# Reading the interface between a minibinder and a Bacillus prophage protein

The target is a Bacillus prophage protein, possibly a single domain of it: MTEIEQLEQIKKNILSLSMSMTDAPLRGLSESQIWTVNKTLENVLGKTDITTESLIRESHEKRWFKPNNK

The starting design is a 92-residue minibinder: PSTRELLDRLSEVFDEFVEKQLAIESDEDIEEAVDLAEEMAEVIAQLAGNEEVLEGFRKFRADSSPKQMFQNMKFVLDFYLVILDYVEEQLQ

Predicted complex (target, then binder):
Amino acid sequence: MTEIEQLEQIKKNILSLSMSMTDAPLRGLSESQIWTVNKTLENVLGKTDITTESLIRESHEKRWFKPNNK
Amino acid sequence: PSTRELLDRLSEVFDEFVEKQLAIESDEDIEEAVDLAEEMAEVIAQLAGNEEVLEGFRKFRADSSPKQMFQNMKFVLDFYLVILDYVEEQLQ
């Protein structure tokens, strides 16, 4: 199994657990928590004007409708 | 550690996390699951080559009660998925 294949399997397993969980958690986040996550993503990804919710939604849509492809 | 060693470790920690997350009955159980989530953040930070992954998780945890961490664990896992997409792009 290649490293990419192993990583894709891990991502599928994480996604499976995430999809089994209730979506309500986003409503409980404070402004400080949201700011922290957005700043972390901006720093890691090198992007600006990112909302955590929009990135998570985009990631889920890719996995729901576009399985592991190049 | 090598990329393969980090991926093996992430898989192992995630499997432990799943068992603990599914068995939560108390705030102490939540804290144990969150400890495993922090271990995942540490491994993912190394895979991404960016310690801000772990620092971001720690700040989020510090601002959260056990119940908030439980309610928001789906969000934490989704955060990891976004970063792991980045890691995969770097490997290709």
């Amino acid at each position: 199994m290649t490293e990419i294949e192993q990583l894709e399997q891990i991502k599928k397993n994480i996604l499976s657990l995430s999809m089994s969980m209730t979506d309500a958690p986003l409503r409980g986040l404070s402004e400080s928590q949201i700011w922290t996550v957005n700043k972390t993503l901006e720093n890691v990804l090198g992007k600006t004007d990112i909302t955590t919710e929009s990135l998570i939604r985009e990631s889920h849509e890719k996995r729901w409708f576009k399985p592991n492809n190049k | 550690p090598s990329t393969r060693e980090l991926l093996d470790r992430l898989s192992e920690v995630f499997d432990e996390f799943v068992e603990k997350q599914l068995a939560i009955e108390s705030d102490e159980d939540i804290e144990e699951a969150v400890d495993l989530a922090e271990e995942m953040a540490e491994v993912i930070a190394q895979l991404a080559g960016n310690e801000e992954v772990l620092e971001g998780f720690r700040k989020f945890r510090a601002d959260s009660s056990p119940k908030q961490m439980f309610q928001n664990m789906k969000f934490v896992l989704d955060f990891y998925l976004v970063i792991l997409d980045y890691v995969e792009e770097q490997l290709q």

The site is mostly helical. Binder helix 1 lies along target E3, Q6, I10 and L17, while helix 3 meets the target stretch from L29 to N43. Helix 4 touches both regions and reaches target T52, L55 and I56.

All structures and binding effects here are computed rather than measured. Each step makes replacements in the running best, initially the starting design.

## Where helices 3 and 4 meet the target

Step 1 gives the binder D63L/F75L, and it is predicted to outperform the starting design. L63 trades a hydrogen bond to target S32 for packing against S32 and Q33, plus a backbone hydrogen bond to Q33. Binder F75 contacts target L26, L29, V37, T52 and I56, whereas leucine keeps only L26. A smaller side chain may fit more easily, but neither replacement can be credited alone. Both carry forward.

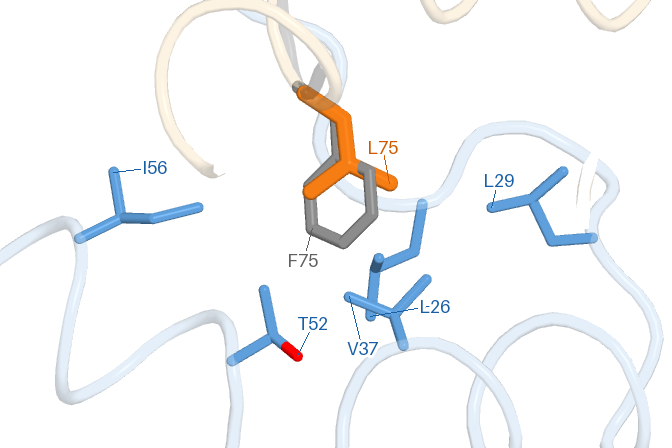
F75L, with the old side chain gray, the new one orange, and target L26, L29, V37, T52 and I56 blue. Only one of the repeated predictions is pictured each time, with dashes for its possible hydrogen bonds; only those that persist from model to model count as bonds in the text.

Step 2 tests Q71R/N72G, and the computed verdict is inconsequential. Glycine gives up packing against target L29, while arginine, replacing a glutamine with no lasting contact, only grazes target G28. The running best stands.

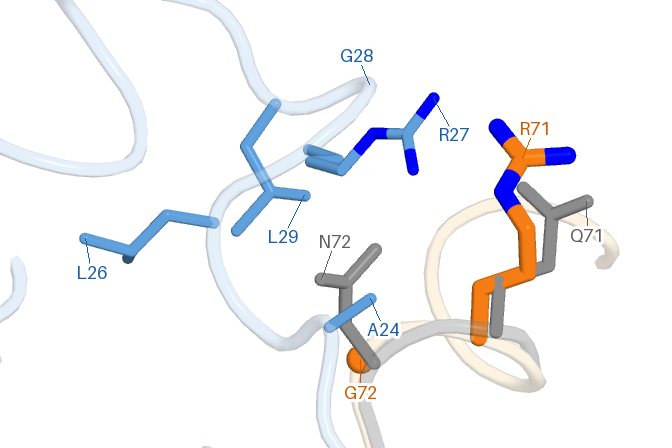
Q71R/N72G beside target A24, L26, R27, G28 and L29.

For T3I/L63E, step 3, predicted binding is steady. Isoleucine rests against target E3 as threonine does. Glutamate exchanges leucine's packing for hydrogen bonds to target S32 and T36, suggesting that this polar patch accepts either chemistry. Neither replacement is kept.

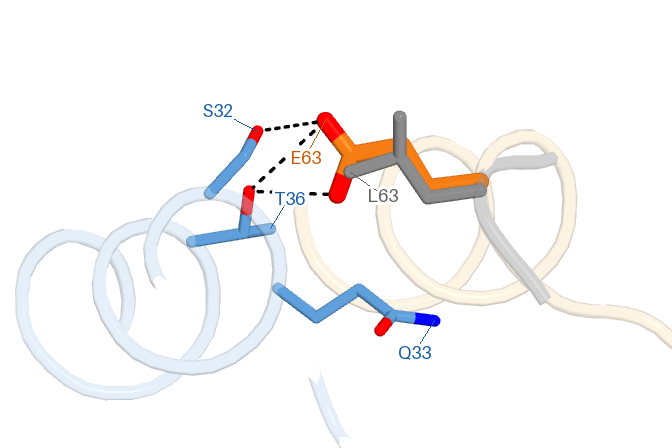
L63E beside target S32, Q33 and T36.

## Along helix 4

Step 4 assesses E16R/Y86H, which is expected to bind more strongly than the running best. Binder position 16 has no stable target contact before or after, and histidine lies against target L45 just as tyrosine does. The contacts do not explain the gain. Both replacements carry forward.

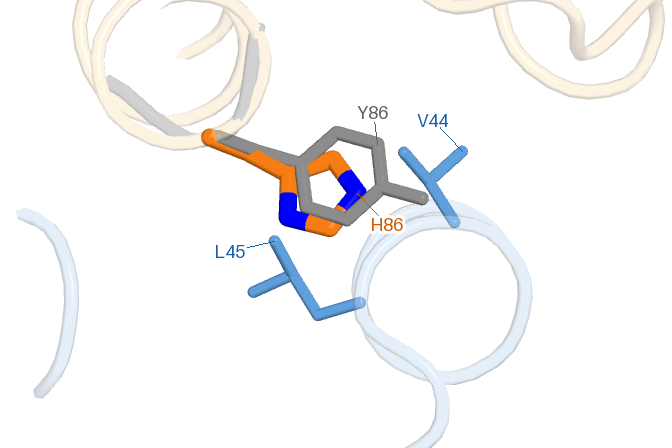
Y86H beside target V44 and L45.

In step 5, it would seem that L63F/L75R leaves predicted affinity lower. Binder L75 lightly touches a mostly nonpolar patch including target L26, V37 and I56; arginine instead forms a salt bridge with E53. F63 shifts its packing from target S32 toward T36, and binder F60 and S64 lose contact with target Q33. The salt bridge may not repay placing a charge near nonpolar groups, though either replacement could be responsible. The pair is dropped.

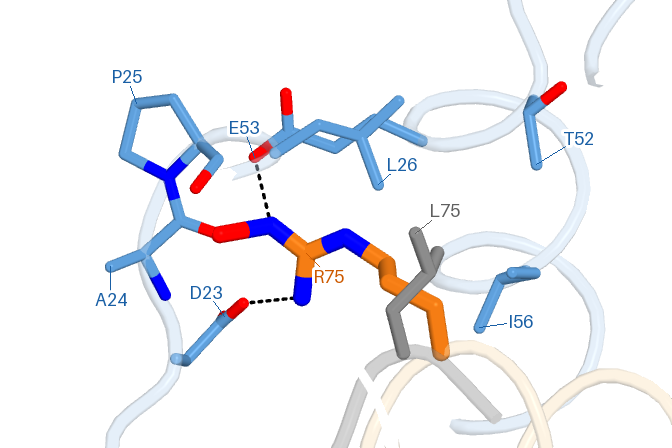
L75R among target residues including L26, T52, E53 and I56.

In step 6, the binder carrying D78N is predicted to outperform the running best. Asparagine keeps the hydrogen bond to target S18, leaves I56 and H60, packs against L55 and W64, and hydrogen-bonds to the L55 backbone. Unlike aspartate, its amide can donate to a backbone carbonyl, and being neutral it costs less to bury, which plausibly explains the gain. Although binder D85 loses its salt bridge to target R63, D78N carries forward.

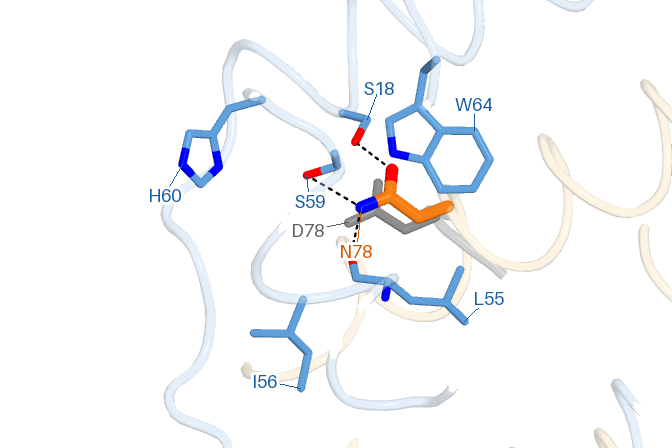
D78N with target S18, L55, I56, S59, H60 and W64.

## Nonpolar side chains across the interface

Step 7 tests L10V/V87D, and the computed verdict is detrimental. Valine still meets target I10, with less reach than leucine. Binder V87 only brushes target L7, and aspartate has no lasting partner. Looser packing or the added charge could be the cost, but the contacts give no clear answer. Both are discarded.

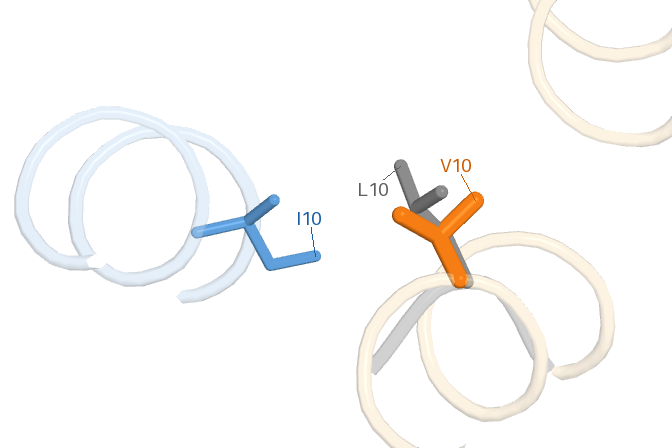
L10V beside target I10.

For F60I/M73Y, step 8, predicted binding is much lower. The binder's F60 ring packs against target L29, Q33 and V37, whereas isoleucine merely skims V37, T40 and L41. Binder position 73 keeps its contact with target M21. Losing the broad aromatic surface is a likely cause, although the tyrosine may contribute. The running best stays.

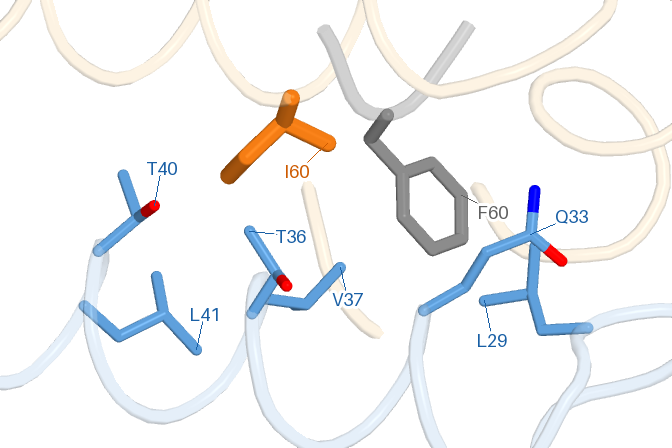
F60I with target L29, Q33, T36, V37, T40 and L41.

## Polar contacts on helices 1 and 3

Step 9 assesses D8N, which is expected to bind about as strongly as the running best. Both side chains hydrogen-bond to target Q6, so that contact appears not to need a charge. D8 remains.

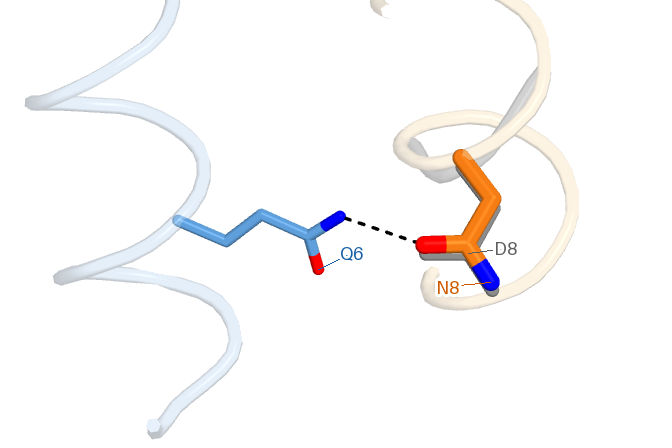
D8N beside target Q6.

In step 10, R4Y/L63Y seems to leave predicted affinity where it was. Y4 swaps arginine's hydrogen bond to the target M1 backbone for packing against Q6. Y63 retains target S32 but loses Q33. These contacts may be readily traded, and neither replacement is adopted.

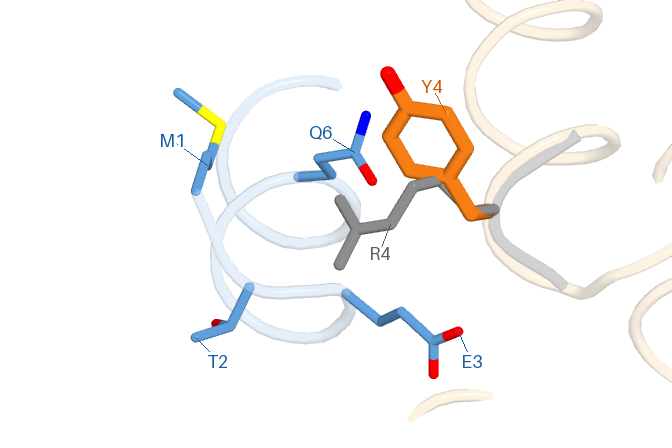
R4Y beside target M1, T2, E3 and Q6.

In step 11, the binder carrying E52T is predicted to match the running best. Threonine preserves the packing and hydrogen bond with target N43 and adds contacts with T40 and V44. Touching more residues brings no evident benefit here, so E52 stays.

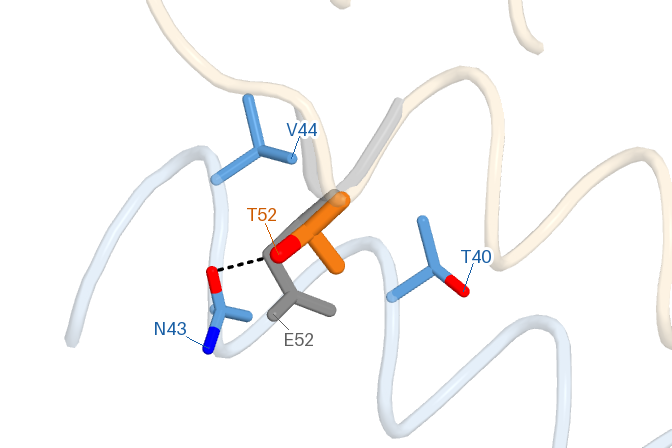
E52T beside target T40, N43 and V44.

Step 12 tests R4N/E52L, and the computed effect is negligible. N4 leaves the target M1 backbone to touch E3 and hydrogen-bond to Q6. L52 packs against target N43 without glutamate's hydrogen bond, which may be worth little if water competes for it. The running best is unchanged.

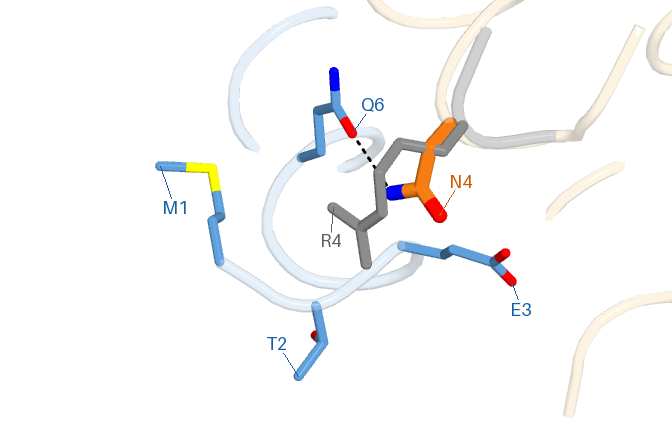
R4N beside target M1, T2, E3 and Q6.

## Around target Q33 and V37

For F60H/L75Y, step 13, predicted binding is much lower. Histidine keeps target Q33 and V37 but loses L29. Binder L75 now sits against target T52 and L55; tyrosine adds L29, V37, I56 and a hydrogen bond to T52. Polar groups may be costly in this largely nonpolar patch, or the larger side chain at 75 may crowd it. The two effects cannot be separated, and both replacements are dropped.

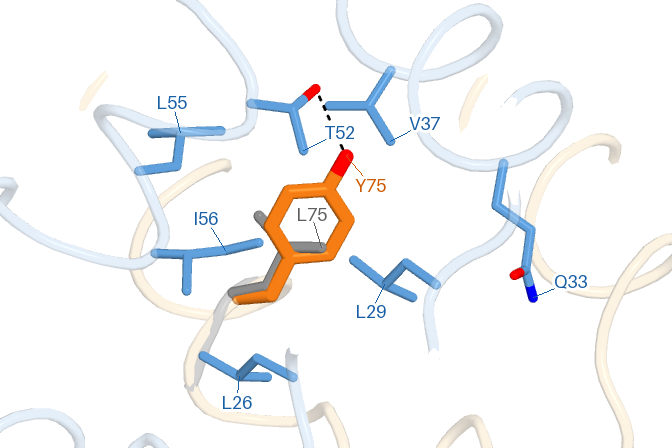
L75Y among target residues including L29, V37, T52, L55 and I56.

Step 14 assesses D8S/L63D, which is modelled to bind about as strongly as the running best. Serine maintains the hydrogen bond to target Q6. Restoring aspartate at 63 replaces packing with a hydrogen bond to target S32 and keeps the backbone bond to Q33, again suggesting a tolerant position. Neither is retained.

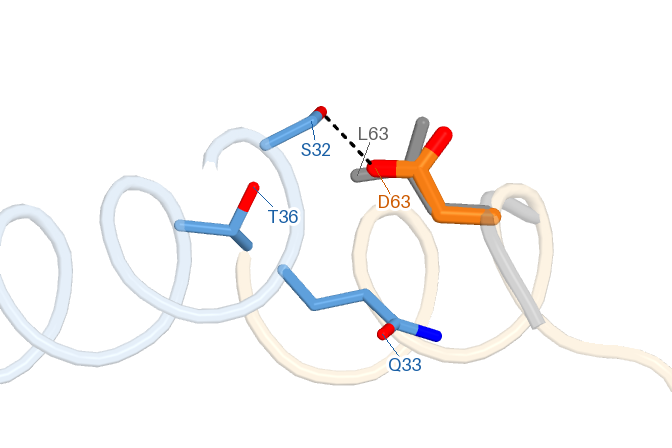
L63D beside target S32, Q33 and T36.

## The packing faces of helices 1 and 4

In step 15, L7M/I83A appears to leave predicted affinity far lower. Methionine meets the same target residues as leucine: E3, Q6, L7 and I10. Alanine loses isoleucine's contact with target V44, possibly leaving a gap. Binder S11 also loses target I10, so a disturbance of helix 1 could contribute. The pair is set aside.

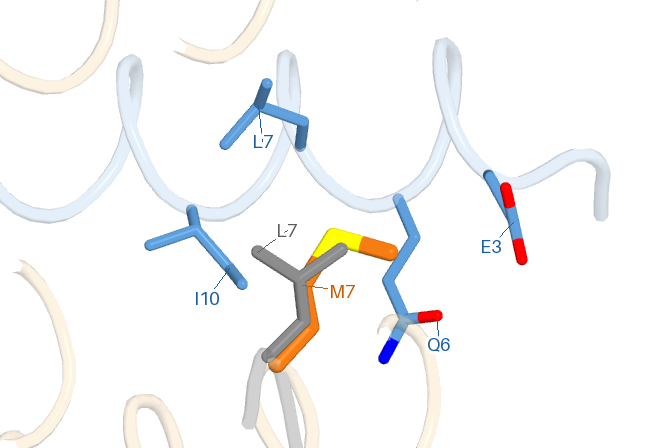
Binder L7M beside target E3, Q6, L7 and I10.

In step 16, the binder carrying D8L/F79R is predicted to underperform the running best by a wide margin. L8 loses the hydrogen bond to target Q6. Binder F79 packs against target T40 and L41, while arginine lies among L41, L45 and L55 without a salt bridge, and binder N78 loses its bond to the target L55 backbone. An unpaired charge among leucines is the likelier problem, though it is not tested alone. Neither replacement is kept.

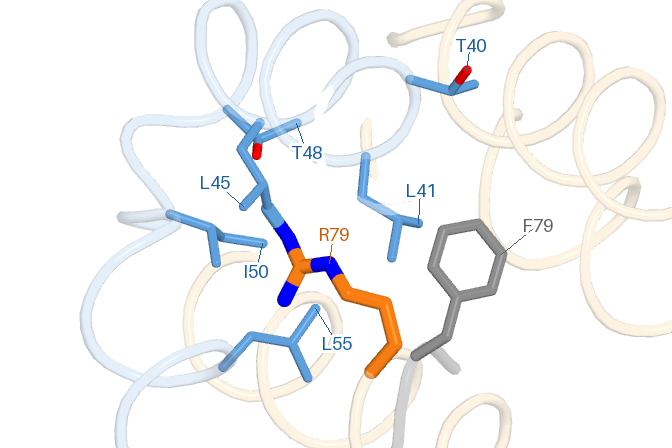
F79R with target T40, L41, L45, T48, I50 and L55.

## What this target wants from a binder

The overall best design carries E16R/D63L/F75L/D78N/Y86H and is predicted, with a confidently modelled interface, to bind far better than the start: PSTRELLDRLSEVFDRFVEKQLAIESDEDIEEAVDLAEEMAEVIAQLAGNEEVLEGFRKFRALSSPKQMFQNMKLVLNFYLVILDHVEEQLQ

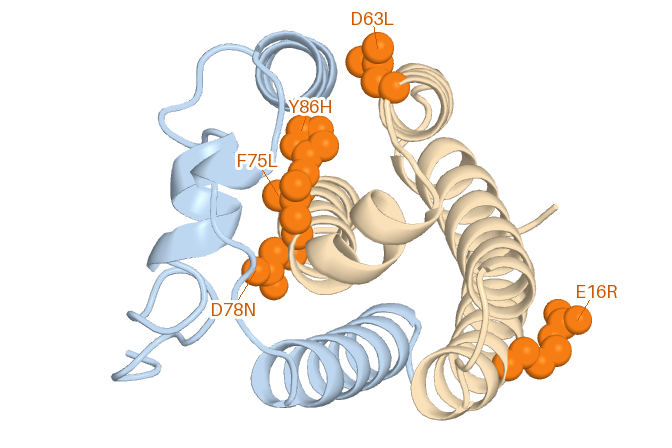
The final complex, with the target pale blue, the binder pale orange and side chains that differ from the start as orange spheres.

The predictions favor a nonpolar binder face: F60 against target L29 and V37, a compact leucine at 75, F79 against target L41, and I83 against target V44. Binder L7, L10, F14, L77 and L81 cover the target helix bearing I10, I14 and L17, though the last three are untested.

They also favor a neutral amide at binder position 78, bonding to target S18 and the L55 backbone, the only gain traced to a single replacement. Binder R16 and H86 are favored as a pair, while positions 4, 8, 52 and 63 accept varied chemistry.

On the evidence of paired replacements, the predictions argue against arginine at binder positions 75 or 79, tyrosine at 73 or 75, replacing F60, and the combinations L7M/I83A and L10V/V87D. Matching the chemistry of each patch appears to matter more than adding contacts.